The target is glutaredoxin-2, mitochondrial-like isoform X1, from Styela clava.

Target sequence: MDTVLMDSGLGFSIKMDKIEQFVNKEIKDNPVVVFSKSWCGYSGMAKTAFKDIGVKPKVIELDKIDDGAKIQQYLAKITGGNTVPRVFVHGKFIGGGSETRSMAKSGKLLELINKGA

Starting minibinder sequence: SDFEEMFYYEDLYLEQNDLSDDELENFIDNVRNEFRDIFREFGASPEERRAFRAYIEKLRRRKR

Computed backbone of the complex, before any changes:
């Protein structure tokens, strides 16, 4: 019945599944992750910001993978915005292209990365 | 501002990729959708909106 299906949210979460597991694992296992689109100007800005401070992020190009749209939808759910890039450092969402560039210029981005948590 | 730098990276993408007319139309649609989300999330001044519209018209002129 409807209540039983809703009460089995753990079971639904298991079926939910590969997209969320993929994103959560990448964010957890990599110090820096950039979810990006290859044609996107703000994604390019973020990539350049990391290059300028000598850091090589894990880059996931959503326009070049089959599940890209589903990944972007999940990222919107967990970060509050549908834009790319979505940049994560040590598992924490830090913003998009403009925020990443600003943090890189101030030295705060490298400081955050090196802190390691 | 950020818009000028963003247009620079999008122009760089176009220079590095020799898009067909169909691929260019898809790129233009992608850029329009991206800016809709940007304007919704961050807002935009009338000047920024005019700059975006001018950029889109510039991209459309690349199609034949």
């Amino acid at each position: 019945m409807d209540t039983v299906l809703m009460d089995s949210g753990l079971g639904f979460s298991i079926k939910m599944d590969k997209i969320e597991q993929f994103v959560n694992k990448e964010i957890k296992d990599n110090p820096v992750v950039v979810f990006s689109k290859s044609w996107c100007g703000y994604s390019g800005m973020a990539k350049t910001a990391f290059k300028d401070i000598g850091v090589k992020p894990k880059v996931i190009e959503l326009d070049k993978i089959d599940d890209g749209a589903k990944i972007q939808q999940y990222l919107a759910k967990i970060t509050g915005g549908n834009t790319v890039p979505r940049v994560f450092v040590h598992g924490k969402f830090i913003g998009g292209g403009s925020e990443t560039r600003s943090m890189a210029k101030s030295g705060k981005l490298l400081e955050l990365i090196n802190k390691g948590a | 501002s950020d818009f000028e730098e963003m247009f620079y990276y999008e122009d760089l993408y176009l220079e590095q990729n020799d898009l067909s007319d169909d691929e260019l139309e898809n790129f233009i649609d992608n850029v329009r959708n991206e800016f809709r989300d940007i304007f919704r999330e961050f807002g935009a001044s009338p000047e920024e909106r005019r700059a975006f519209r001018a950029y889109i018209e510039k991209l459309r002129r690349r199609k034949r």

All structures here are modeled rather than measured, so every effect on binding is a prediction.

Is E5I/S20T a neutral change as far as binding goes? Yes, it is predicted to be neutral. E5, on the binder's first helix, lies against the target's M45 and R101 and forms a salt bridge with the arginine. Isoleucine gives up the charge but still touches both, which suggests that nonpolar contact can cover for the salt bridge. Binder position 20, in a loop, makes no lasting target contact either way. The starting design remains the incumbent, the best so far.

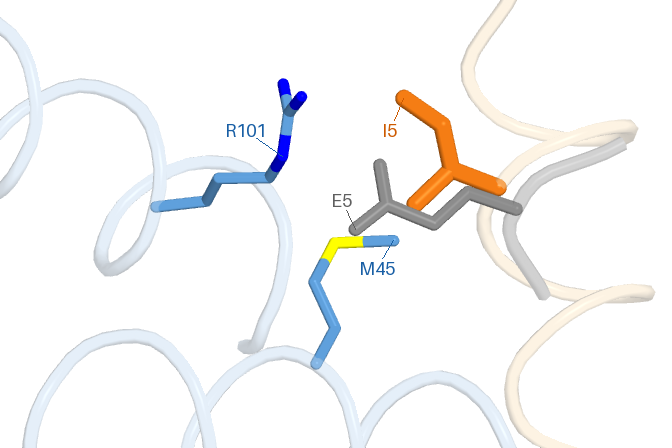
E5I beside the target's M45 and R101, with the old side chain in gray, the new one in orange and target residues in blue. Only one of the repeated predictions is pictured each time, with dashes for its possible hydrogen bonds; some don't hold up in repeat predictions, and the text doesn't count them.

Does Y13E leave the binder binding better or worse than the incumbent? Much worse, by the prediction. Y13, also on the first helix, rests against the target's S38 and W39, and with glutamate there the complex has no reliable modeled arrangement. A charged carboxylate is probably a poor replacement for an aromatic ring beside tryptophan. Y13 stays.

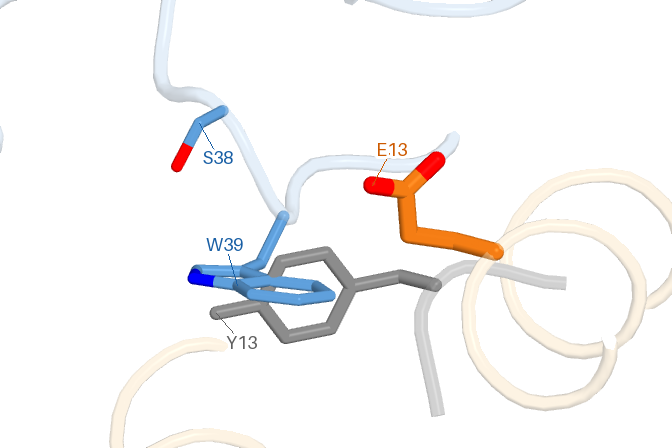
Y13E with the target's S38 and W39.

True or false: F42W would boost affinity? False; predicted affinity stays about level. The binder's F42, on the second helix, only grazes the target's E99. Tryptophan settles against E99 and hydrogen bonds to T83, while the binder's V31, F35 and I38 pick up contacts with the target's W39, Y42 and T83, respectively. These additions bring no clear benefit, and the substitution is dropped.

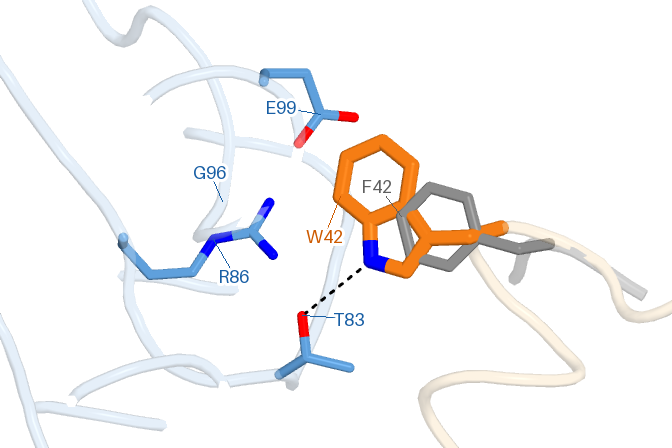
F42W with the target's T83, R86, G96 and E99.

Does E5L/E41W weaken the interaction? Yes, the predicted loss is large, and no dependable binding pose emerges. The variant removes both E5's salt bridge to the target's R101 and the hydrogen bond from E41, on the second helix, to the target's T83. Since isoleucine is tolerated at position 5, the bulky tryptophan at 41 is the likelier culprit, though the pair cannot be separated. Both glutamates stay.

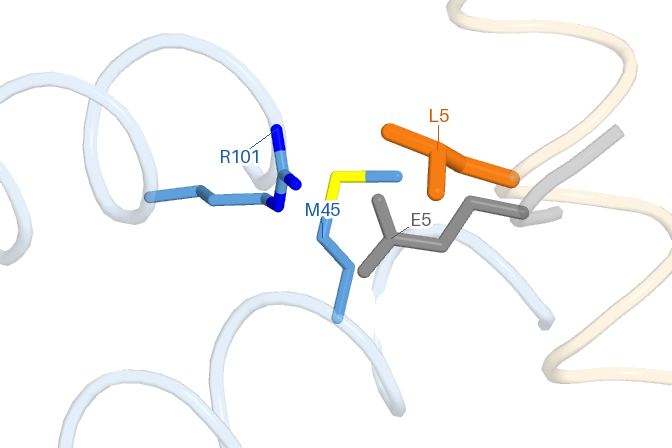
E5L with the target's M45 and R101.

Is N30L/D37E neutral for binding? Yes, the modeled result is about the same. On the second helix, leucine takes over N30's contact with the target's W39, while the longer glutamate loses D37's hydrogen bond to the target's N82 and merely brushes N82 and T83. The binder's E10 and V31 gain contacts with C40 and W39, respectively. Gains and losses may cancel, and the incumbent stands.

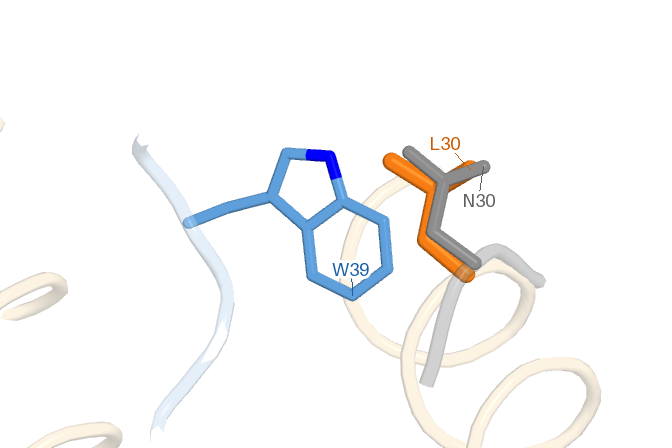
N30L beside the target's W39.

With F27L, is binding better or worse? It is predicted to be worse. F27, on the second helix, leans on the target's W39, and the leucine variant cannot be placed on the target with confidence. Leucine is still hydrophobic, so the flat ring may be what suits the tryptophan. F27 is retained.

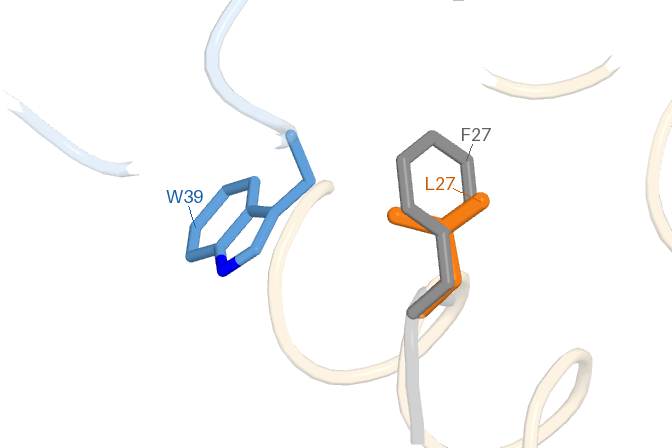
F27L beside the target's W39.

True or false: F42Y would raise affinity? True, predicted affinity goes up. Where phenylalanine skims only the target's E99, tyrosine also comes within reach of T83 and R86. Its hydroxyl plausibly suits these polar neighbors, but the contacts are all light and do not fully explain why it does better than tryptophan. The F42Y variant becomes the incumbent.

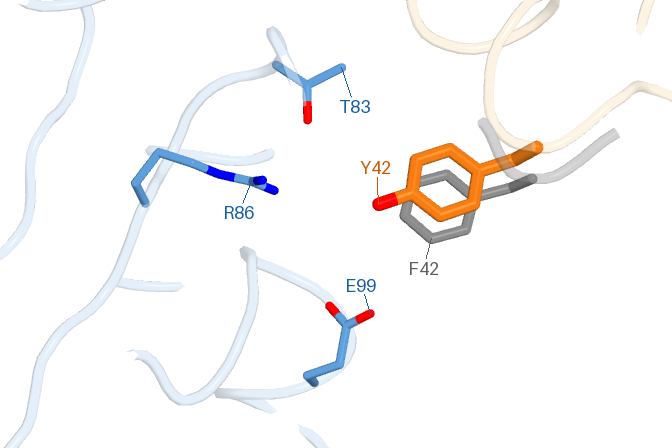
F42Y with the target's T83, R86 and E99.

Does S1D/D2Y weaken the interaction? Yes, it is expected to. In the incumbent, D2 at the start of the first helix hydrogen bonds to the target's S98 and pairs with the positive charge of R101. Tyrosine lies against M45, S98 and R101 but makes neither polar link, and position 1 has no consistent target contact before or after. The lost links are the likely cause, although S1D could contribute. Neither substitution is kept.

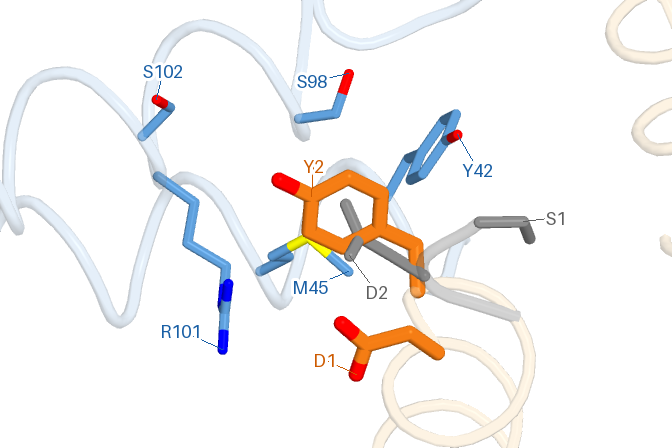
S1D/D2Y with the target's Y42, M45, S98, R101 and S102.

Is E34S a neutral change? No, it is predicted to be beneficial. E34, on the second helix, touches the target's W39 and C40, whereas serine touches only W39. The gain may come from removing a long, charged side chain from a largely nonpolar spot where it has no salt bridge partner. E34S joins F42Y in the incumbent.

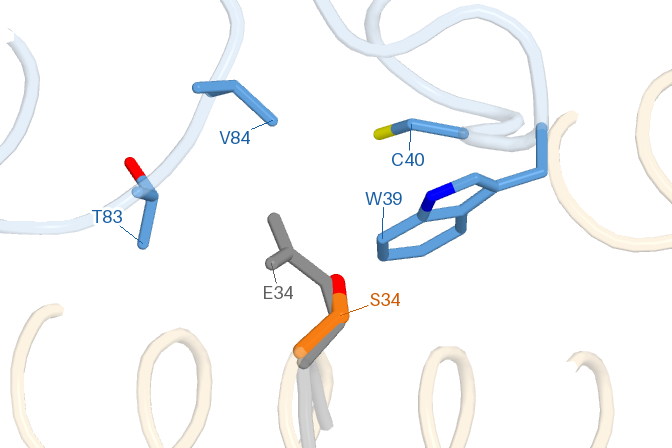
E34S with the target's W39, C40, T83 and V84.

Does N30F make for better or worse binding? Far worse, in the model. N30 sits against the target's W39, and with phenylalanine there no trustworthy pose is found. Pairing two aromatic rings sounds attractive, but this one may be too large or rigid for a space that earlier accepted leucine. N30 stays.

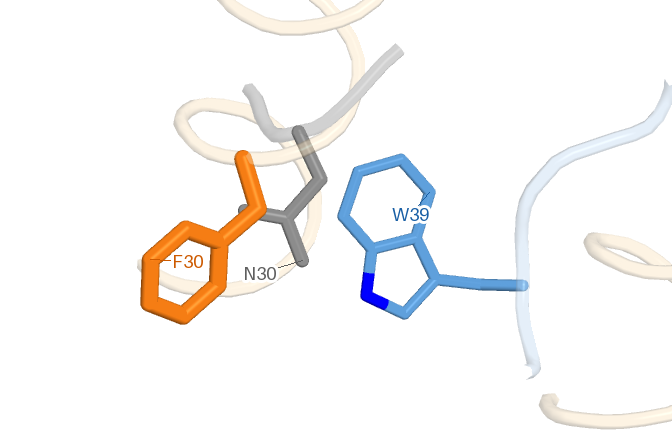
N30F beside the target's W39.

True or false: F35H would increase affinity? False; computed affinity goes down. Neither side chain at this second-helix position holds a steady target contact in this background. Farther along the helix, however, D37 loses its hydrogen bond to the target's N82, and E41 loses its contact with G81 and its bond to the N82 backbone. The effect therefore looks indirect, perhaps a shift in how the helix sits. The incumbent is unchanged.

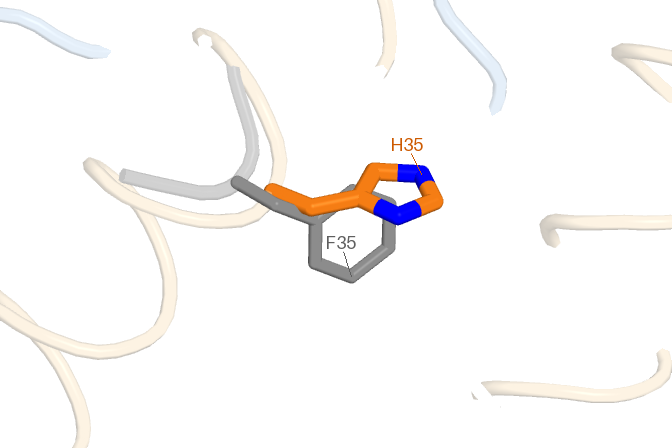
F35H, with no target residue near enough to be drawn.

Does E5Q/E41L weaken the interaction? Yes, the prediction is sharply weaker binding, with no convincing pose. Glutamine cannot keep E5's salt bridge to the target's R101. E41 has more to lose: in the incumbent it touches G81, hydrogen bonds to T83 and the N82 backbone, and forms a salt bridge with R86. Leucine can make none of those polar links, so suspicion again falls on position 41, without proof. The variant is set aside.

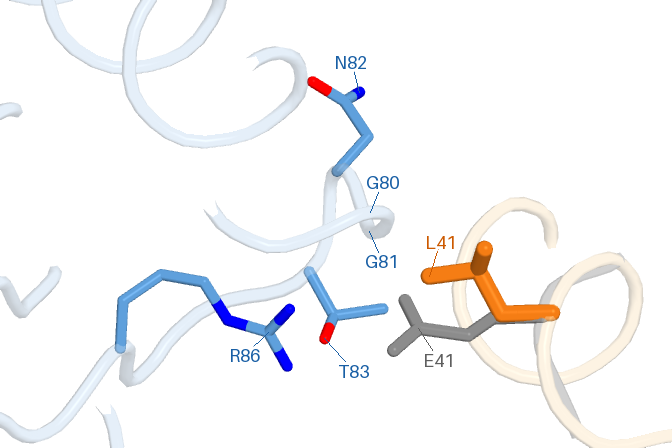
E41L with the target's G80, G81, N82, T83 and R86, with the variant laid onto the earlier design's pose.

Is M6A neutral as far as binding goes? No, the model finds it beneficial. On the first helix, alanine keeps methionine's contacts with the target's G41 and Y42 using only a methyl group. Meanwhile, the binder's V31, F35 and I38 come into contact with the target's W39, Y42 and T83, respectively. Trimming the side chain may let the second helix settle closer. M6A is carried forward.

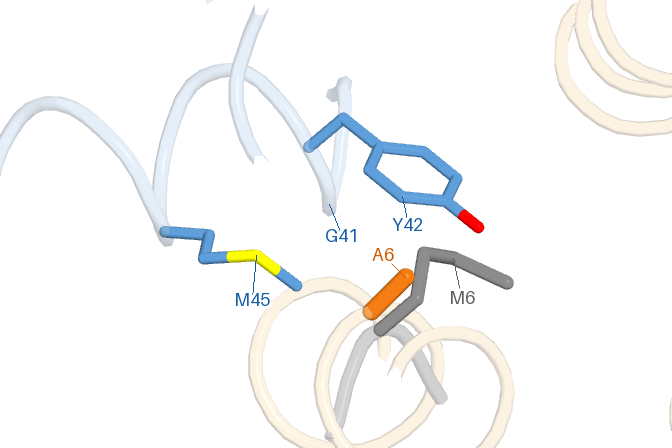
M6A with the target's G41, Y42 and M45.

Does A6G leave binding better or worse than in the incumbent? Much worse, according to the prediction. Glycine loses alanine's hold on the target's G41 and Y42, the binder's D2 loses its links to S98 and R101, and E5 comes away from M45. The methyl group seems to matter for packing, and glycine's flexibility may also loosen the helix. A6 stays.

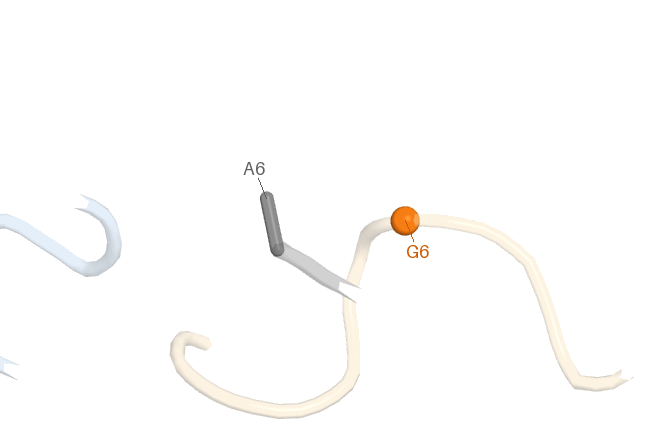
A6G, with the old binder laid onto the new pose and no target residue close enough to be drawn.

True or false: F3I/F35H would boost affinity? True, modeled affinity rises. Binder position 3, on the first helix, only grazes the target's Y42 with either side chain. Histidine at 35 preserves phenylalanine's contact with that tyrosine, and D37 loses its hydrogen bond to the target's N82. These contacts do not explain the gain. F35H alone was unfavorable earlier, so the difference could lie in F3I, in the M6A background or in the combination. Both substitutions enter the incumbent.

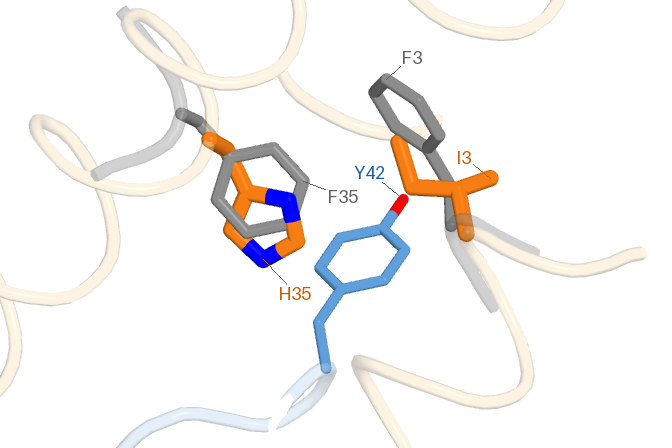
F3I/F35H beside the target's Y42.

Does F27H/D37E weaken the interaction? No, the predicted interaction is essentially unaffected. Histidine has only a light touch on the target's W39, where F27 sits firmly, and position 37 skims the target's N82 and T83 as either acid. A flat ring may suffice at 27, though the background has changed since leucine was tried. Neither substitution is adopted.

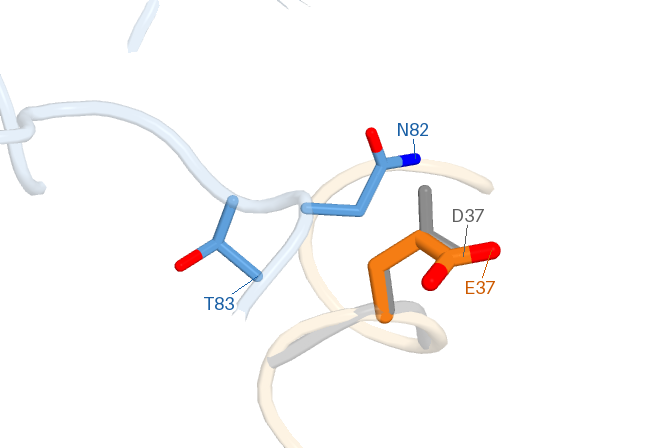
D37E with the target's N82 and T83.

Is E5P a neutral change? No, it is predicted to be severely detrimental. Proline loses E5's contacts with the target's M45 and R101, including the salt bridge. The binder's D2 also lets go of S98 and R101, and A6 leaves G41. Isoleucine managed without the charge, so the likelier problem is that proline, with its constrained backbone and missing amide hydrogen, distorts the helix. E5 stays.

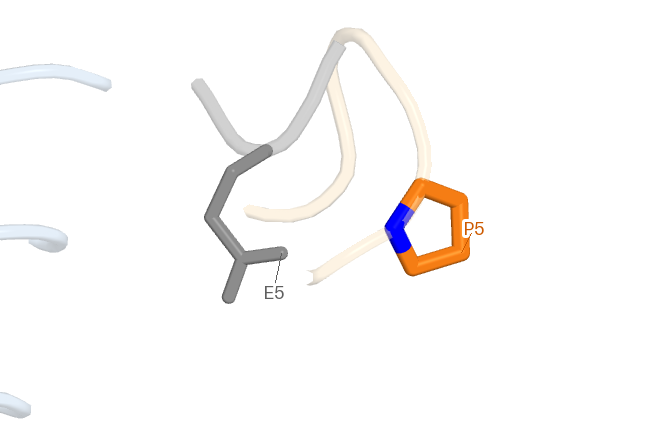
E5P, with the old binder laid onto the new pose and no target residue close enough to be drawn.

Is binding better or worse with F27W/E41S? It is computed to be far worse. Tryptophan at 27 maintains the contact with the target's W39, but serine at 41 hardly reaches T83 and forfeits both the hydrogen bond there and the salt bridge to R86. That points to E41S, although a cost from the larger ring cannot be excluded. The incumbent stands.

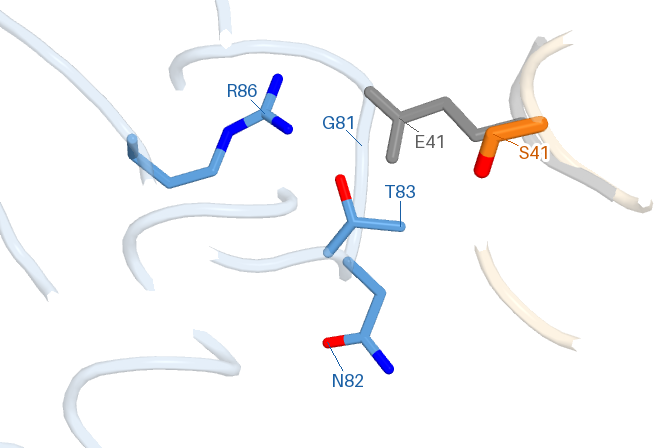
E41S with the target's G81, N82, T83 and R86.

True or false: D37S would improve affinity? False; expected affinity holds about level. Aspartate and serine both make only glancing contact with the target's N82 and T83, so the charge at binder position 37 appears to matter little in this background. D37 is retained.

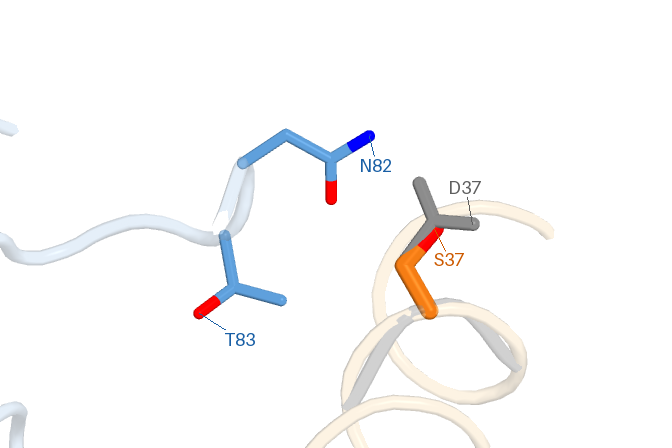
D37S with the target's N82 and T83.

The best design overall carries F3I/M6A/E34S/F35H/F42Y. It is predicted to bind far better than the starting design, and its interface is modeled with confidence.

Final sequence: SDIEEAFYYEDLYLEQNDLSDDELENFIDNVRNSHRDIFREYGASPEERRAFRAYIEKLRRRKR

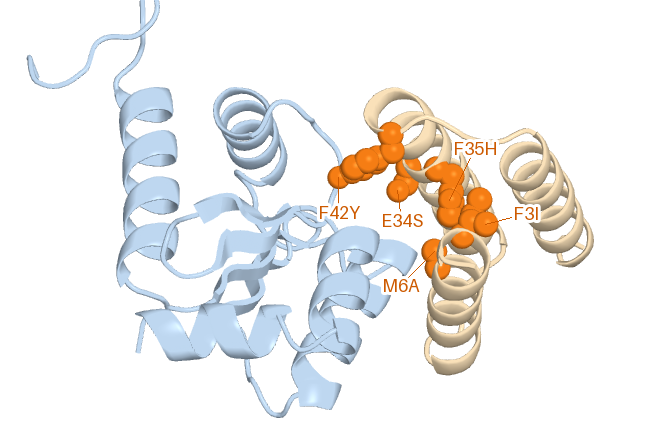
The final complex, with the target in pale blue, the binder in pale orange and the side chains that differ from the start as orange spheres.

For this target, the predictions favor a binder that surrounds W39 with aromatic rings at positions 13 and 27, a modest side chain at 30, V31 and a small serine at 34. Alanine is preferred at binder position 6, against the target's G41 and Y42, while the binder's H35 and I38 also cover that tyrosine. The binder's Y9 spans G41, G44, M45 and T48, and E10 bonds to the G41 backbone, though neither is tested by substitution.

Around this core, the predictions favor acids facing the target's arginines: D2 for S98 and R101, and E41 for T83 and R86, with the caveat that each is only ever replaced alongside another residue. The binder's E5 also meets R101 but appears more forgiving, tyrosine is preferred at binder position 42 near E99, and position 37 has some freedom. The changes to avoid are glutamate at 13, leucine at 27, phenylalanine at 30, proline at 5, glycine at 6 and, most likely, any loss of the acids at 2 and 41.